# Nanobody design against a bacterial RelE family toxin-antitoxin system protein

Target, a RelE family toxin-antitoxin system protein: MNKDYEIHYLPLFQDDLMKTVYYISNILENPDAALKLVDDVEKVILKRSQNPLSFEPFRSKHKRKHSYYRIYIRNYVIFYVVIGNVMEVRRFLYNKRDISEYL

Starting nanobody, numbered sequentially along the chain: QVQLVETGGGLVQPGGSLRLSCTASGFLFEFSKMNWVRQAPGKGLEWLSSISSDGSTTLYADSVKGRFTISRDNAKNTLYLQMNSLQPDDTAVYFCAKSRPLGPLGSYQYWGQGTQVTVSS

This is the structural model for those sequences.
């Protein structure tokens, strides 16, 4: 029996990711890059699932039932929470902080 | 973690039908090309069918074309294989498998443990 966490992807996360995949594949006409992004996203989530509580939670001004955690990948951030033995992946968002630091 | 769990195998008579299911978890099933592969006793792996991530494109090996139908339900993270007109040569362990996204054809990233299908009179 593996002691790794179960991974559950919220529909909102899948929708977030699909929008980016569609943009890269269809608007930028680069389906190979879109496939690479999906593969990389999956890999970082699987890696994090081995120790999802070992990183500093995201500081939020809103009171929430569960602490939010982050995975940074390229110009994106993935938000997840941990509920019991479940790593629940909630959002895939563009990380604007990296861009604003260059301006 | 990643799991692929096949169910629906069993013993059937020649000419019979079975429907296999494969429930996926832990990976991005909705974005993945999926496959059915079988291994007959003492033989190598035989690719049977593939389905694109959105279900719009299906491919079949000549040995099963017209008899087997692959489908998927992305809301349920489930892959299916409807098998009709089964013959003794279809006896095998049946696996569902996820394709490597940019790997060569027949390159699989994740596998199930398989379900036994036995066709015998």

All structures and binding outcomes here are computed predictions, with no affinity measurements behind them.

## CDR3 and the target's acidic helical face

Round 1 makes three substitutions in the nanobody's CDR3: L102→P, S107→A and Q109→E. L102 rests against target D32 and L35, S107 has no lasting contact, and Q109 grazes target D39, E42 and K43. The variant is a far poorer predicted binder, so the starting design remains the template for further substitutions. No reliable bound structure emerges. Proline may distort the loop, or glutamate may be repelled by the target's acids, but the effects cannot be separated.

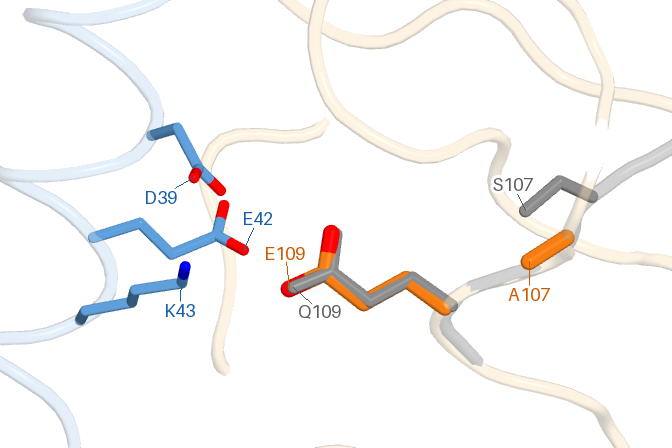
Q109→E and S107→A, overlaid on the earlier pose near target D39, E42 and K43, with old side chains gray, new ones orange and target residues blue. Only one of the repeated predictions is pictured each time, with dashes for its possible hydrogen bonds; a bond that most other predictions lack is treated as absent in the text.

Round 2 tries P101→R in CDR3, where the proline lies against target D39. The result is a far better predicted binder and becomes the template. R101 lies along target L35, V38 and D39 and forms salt bridges with D39 and E42, while binder Y110 loses its hydrogen bond to E42. Arginine probably suits this spot because its long aliphatic stem covers nonpolar surface and its positive tip reaches both acids.

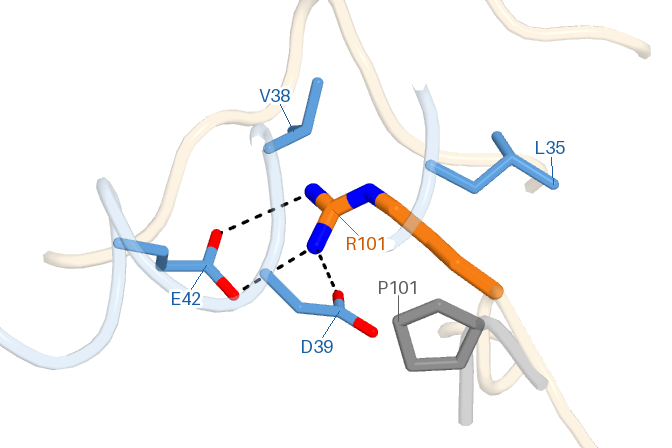
P101→R with target L35, V38, D39 and E42.

Round 3 introduces Y110→D at a tyrosine that now only brushes target E42 and L46. This gives a much poorer predicted binder, and Y110 stays. D110 holds no steady contact, although binder K98 gains a salt bridge with target E42. A negative charge near the acidic patch may be costly, or the aromatic ring may be needed to support CDR3.

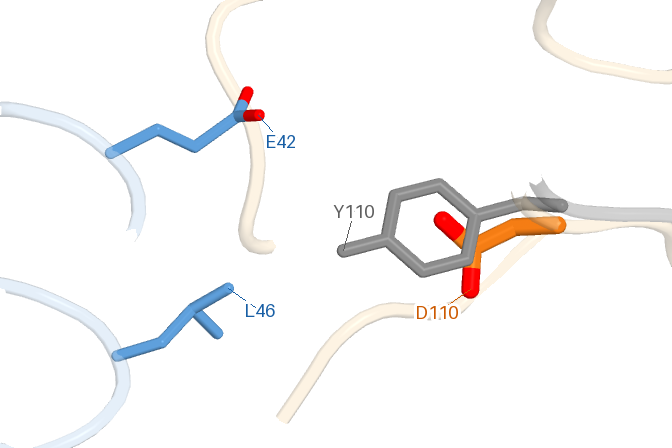
Y110→D with target E42 and L46.

## CDR1 and the target's strand

Round 4 pairs G26→L with E30→V in CDR1. G26 makes a backbone hydrogen bond to target Y9, and E30 lies against target Q14. Together they yield a better predicted binder, and both enter the template. L26 keeps the hydrogen bond and adds packing against target I7, V30 still meets Q14, and binder V2 loses contact with target L46. The hydrophobic contact at I7 may help, as may the removal of an acid, but neither substitution is tested alone.

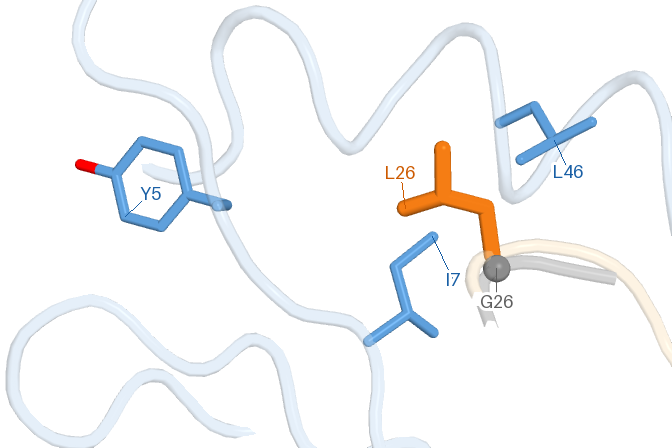
G26→L with target Y5, I7 and L46.

Round 5 combines F27→H, V30→S and Q109→N. F27 sits against target E42, V30 meets target Q14, and Q109 just reaches E42. The variant is a far poorer predicted binder and is set aside. H27 still contacts E42, S30 hydrogen-bonds to Q14, and N109 has no stable partner. With the CDR1 partners unchanged, the contacts explain little, though replacing nonpolar side chains with polar ones could make the loop costlier to bury.

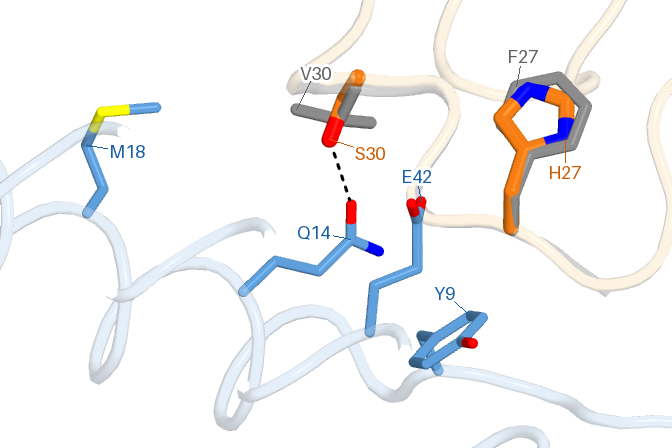
F27→H and V30→S with target Y9, Q14, M18 and E42.

Round 6 makes L26→G, L102→G and Q109→E. L26 contacts target I7 and bonds to Y9, L102 covers target D32, L35 and K36, and Q109 skims E42. A poorer predicted binder results, leaving the template unchanged. G26 retains the backbone bond but loses I7, G102 only grazes L35, and E109 sits near the like-charged E42. Binder V2 regains target L46. Lost packing and charge repulsion are both plausible causes.

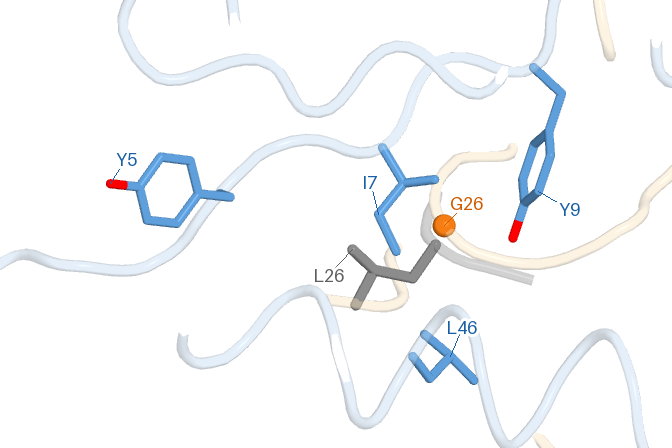
L26→G with target Y5, I7, Y9 and L46.

## CDR2 and the rim of the interface

Round 7 tests S53→D in CDR2, at a serine with no sustained target contact. The variant is about as good a predicted binder as the template, which keeps S53. The aspartate does not engage the target either, so its charge is probably too distant to matter.

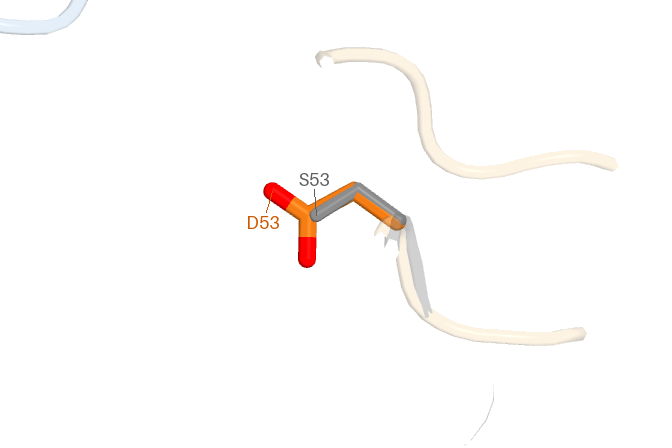
S53→D, with no target residue near enough to draw.

Round 8 brings together K33→E, L102→G and S107→D. Of the old residues, only L102 has steady contacts, with target D32, L35 and K36. This is a better predicted binder, and all three substitutions join the template. G102 scarcely reaches L35, and neither E33 nor D107 engages the target, so the contacts do not explain the gain. Loop shape or overall charge may be involved. L102→G also appears in the poorer variant of round 6, and its own effect remains unknown.

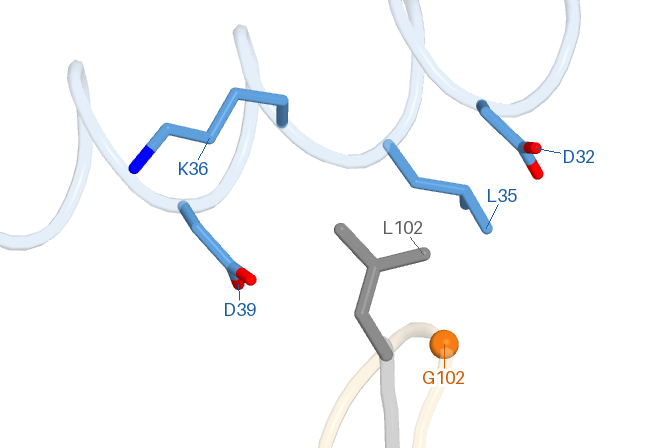
L102→G with target D32, L35, K36 and D39.

Round 9 makes S56→G at another CDR2 serine without a lasting target partner. It produces neither a better nor a poorer predicted binder to any clear degree, and S56 stays. G56 also remains out of contact, consistent with this part of CDR2 lying outside the interface.

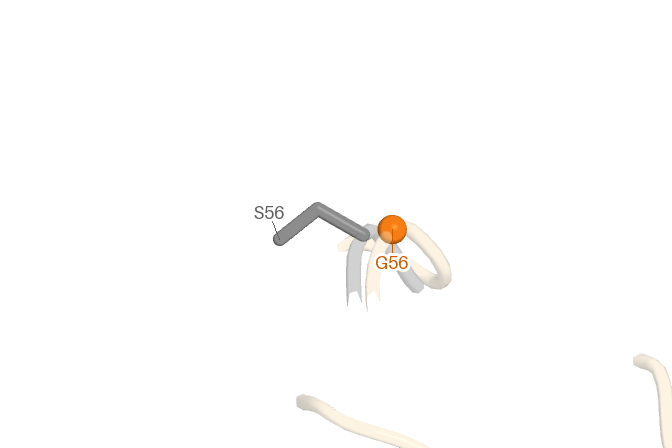
S56→G, with no target residue within drawing range.

## CDR1 around target Y9 and E42

Round 10 tries L28→I. The leucine lies against target Y9 and E42, and its backbone hydrogen-bonds to E42. The isoleucine variant is a poorer predicted binder, so the template keeps L28. I28 preserves those contacts and adds target F13. Meanwhile, binder F31 trades target Q14 for V21, and R101 loses target L35. Branching closer to the backbone may shift the fit of neighboring side chains, outweighing the added contact.

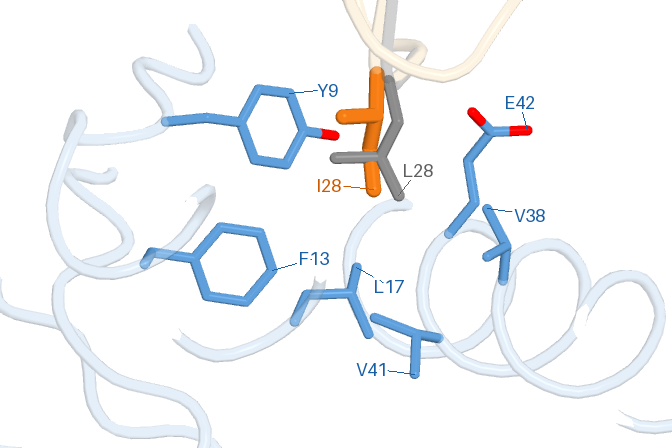
L28→I with target Y9, F13, L17, V38, V41 and E42.

Round 11 couples L26→Q with S32→H. L26 touches target I7 and bonds to Y9, while S32 has no regular contact. The pair makes a far poorer predicted binder and is dropped. Q26 hydrogen-bonds to the backbone of I7, and H32 both touches and hydrogen-bonds to target E42. However, binder F27 loses E42, and R101 loses its E42 salt bridge and its contact with target V38. Histidine may displace more useful partners of E42, although losing the leucine could also contribute.

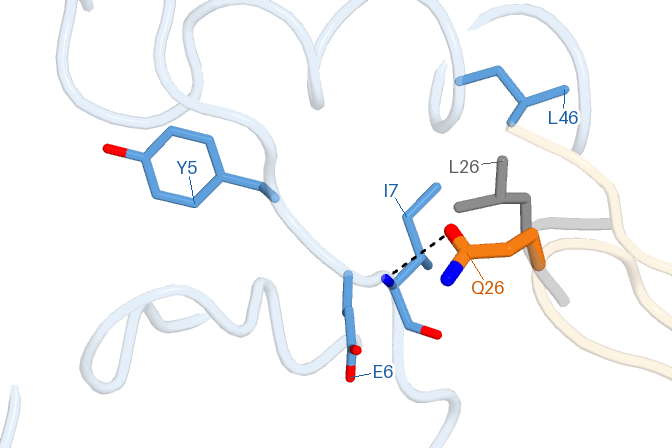
L26→Q with target Y5, E6, I7 and L46.

Round 12 introduces F27→A and V30→Q, at residues resting against target E42 and Q14, respectively. The outcome is a much poorer predicted binder, and neither substitution is kept. The variant cannot be placed on the target with confidence. Removing the aromatic ring may undermine the shape of CDR1, but the glutamine could share the blame.

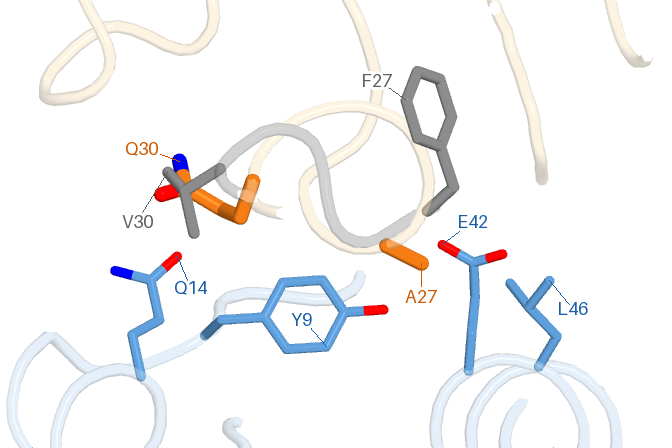
F27→A and V30→Q, overlaid on the earlier pose with target Y9, Q14, E42 and L46.

## Where CDR1 and CDR3 meet the target helix

Round 13 makes G102→P, at a glycine in only faint contact with target L35. The variant is a far poorer predicted binder, and G102 remains. P102 packs against L35, but neighboring R101 loses its packing against target L35, V38 and D39 and gains a salt bridge with D32. Binder V2 and L26 pick up target L46 and E6, respectively. Proline's restricted backbone probably steers R101 out of the position that both leucine and glycine at 102 allow.

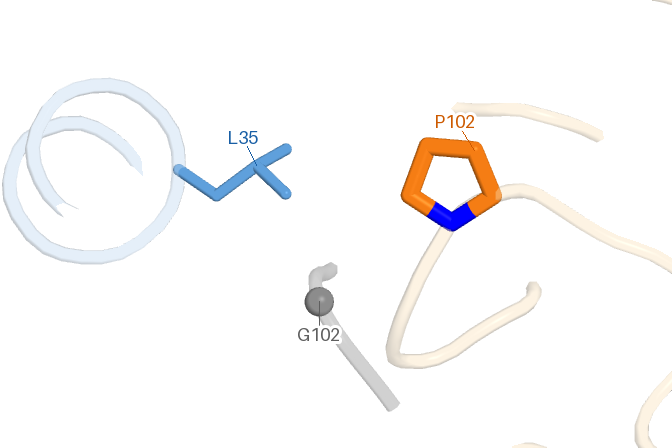
G102→P with target L35, the old binder overlaid on the new pose.

Round 14 tests F27→K, replacing the ring that lies against target E42. A far poorer predicted binder results, and the template is retained. There is no dependable bound structure to inspect. Although lysine could in principle pair with E42, this result and those of rounds 5 and 12 suggest that the position needs a large nonpolar ring.

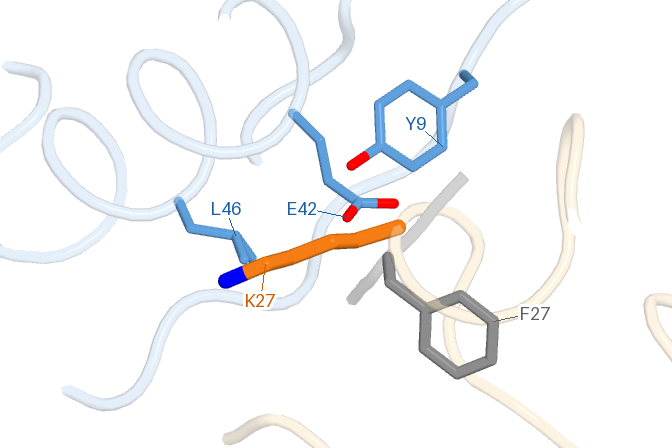
F27→K, overlaid on the earlier pose with target Y9, E42 and L46.

Round 15 makes R101→E. The arginine runs along target L35, V38 and D39, with salt bridges to D39 and E42. The charge reversal gives a much poorer predicted binder, so R101 stays. E101 merely brushes L35, probably repelled by the acids. Binder K98 and R100 form salt bridges with target E42 and D39, respectively, and V2 meets target L46, but these contacts apparently cannot replace those of R101.

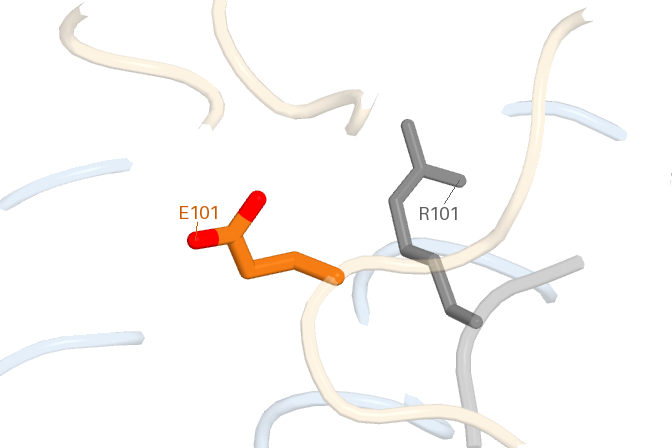
R101→E, with the old binder overlaid on the new pose and no target residue close enough to draw.

Round 16 introduces L28→P, where leucine contacts target Y9 and E42 and bonds to E42 through its backbone. This variant is a far poorer predicted binder and is not carried forward. Its placement on the target is uncertain. Proline lacks a backbone NH, so it probably removes the hydrogen bond while also altering the packing and shape of CDR1.

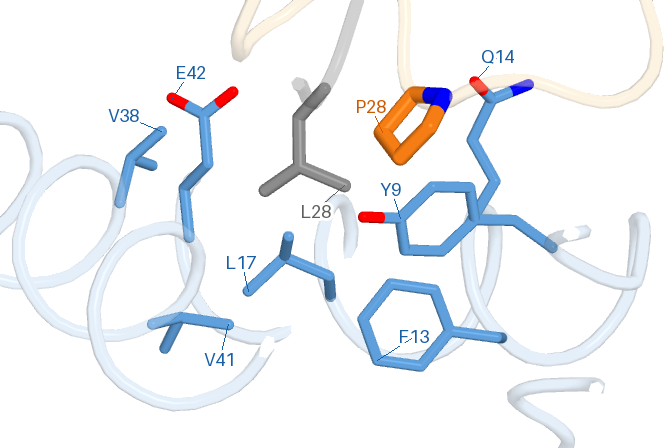
L28→P with target Y9, F13, Q14, L17, V38, V41 and E42.

Round 17 tries K98→H in CDR3, at a lysine that only just reaches target E42. The result is a much poorer predicted binder, and the template keeps K98. H98 is similarly marginal, but binder R100 now lies against target D39 and forms salt bridges with D39 and E42. R101 loses its packing against target V38 and D39, along with the D39 salt bridge. K98 may therefore help arrange the loop so that R101 faces the helix.

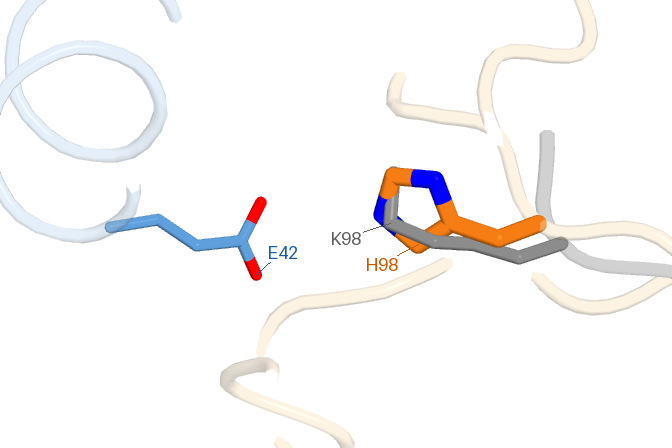
K98→H with target E42.

## The whole interface

The best design is the template established in round 8, a far better predicted binder than the start, with a confidently modelled interface. It carries G26→L, E30→V, K33→E, P101→R, L102→G and S107→D.

Final nanobody: QVQLVETGGGLVQPGGSLRLSCTASLFLFVFSEMNWVRQAPGKGLEWLSSISSDGSTTLYADSVKGRFTISRDNAKNTLYLQMNSLQPDDTAVYFCAKSRRGGPLGDYQYWGQGTQVTVSS

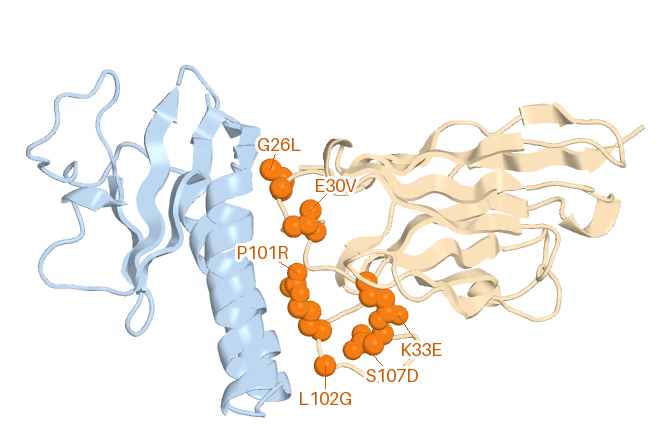
The whole final complex, with the target pale blue, the binder pale orange and side chains that differ from the start as orange spheres.

The predictions favor a nonpolar CDR1 working alongside an arginine at binder position 101. R101 has the clearest support as a lone substitution, and it combines packing against target L35 and V38 with salt bridges to D39 and E42. In CDR1, the favored residues are phenylalanine at 27 and leucine at 28, whose backbone bonds to target E42. Binder L26 and V30, against target I7 and Q14, are supported as a pair. Binder F31 covers target Q14, L17, M18 and V38, which suggests a place for a large hydrophobic side chain, though no alternative is tested.

The predictions also favor keeping binder K98 and Y110 despite their light contacts, while positions 53 and 56 tolerate the substitutions tried. They disfavor proline at binder position 28 or 102, isoleucine at 28, lysine at 27, and acids at 101, 110 and possibly 109. Acids away from the contact surface, at 33, 53 and 107, are accommodated. New contacts deserve caution when they displace R101, since every variant seen to lose part of its packing is a poorer predicted binder.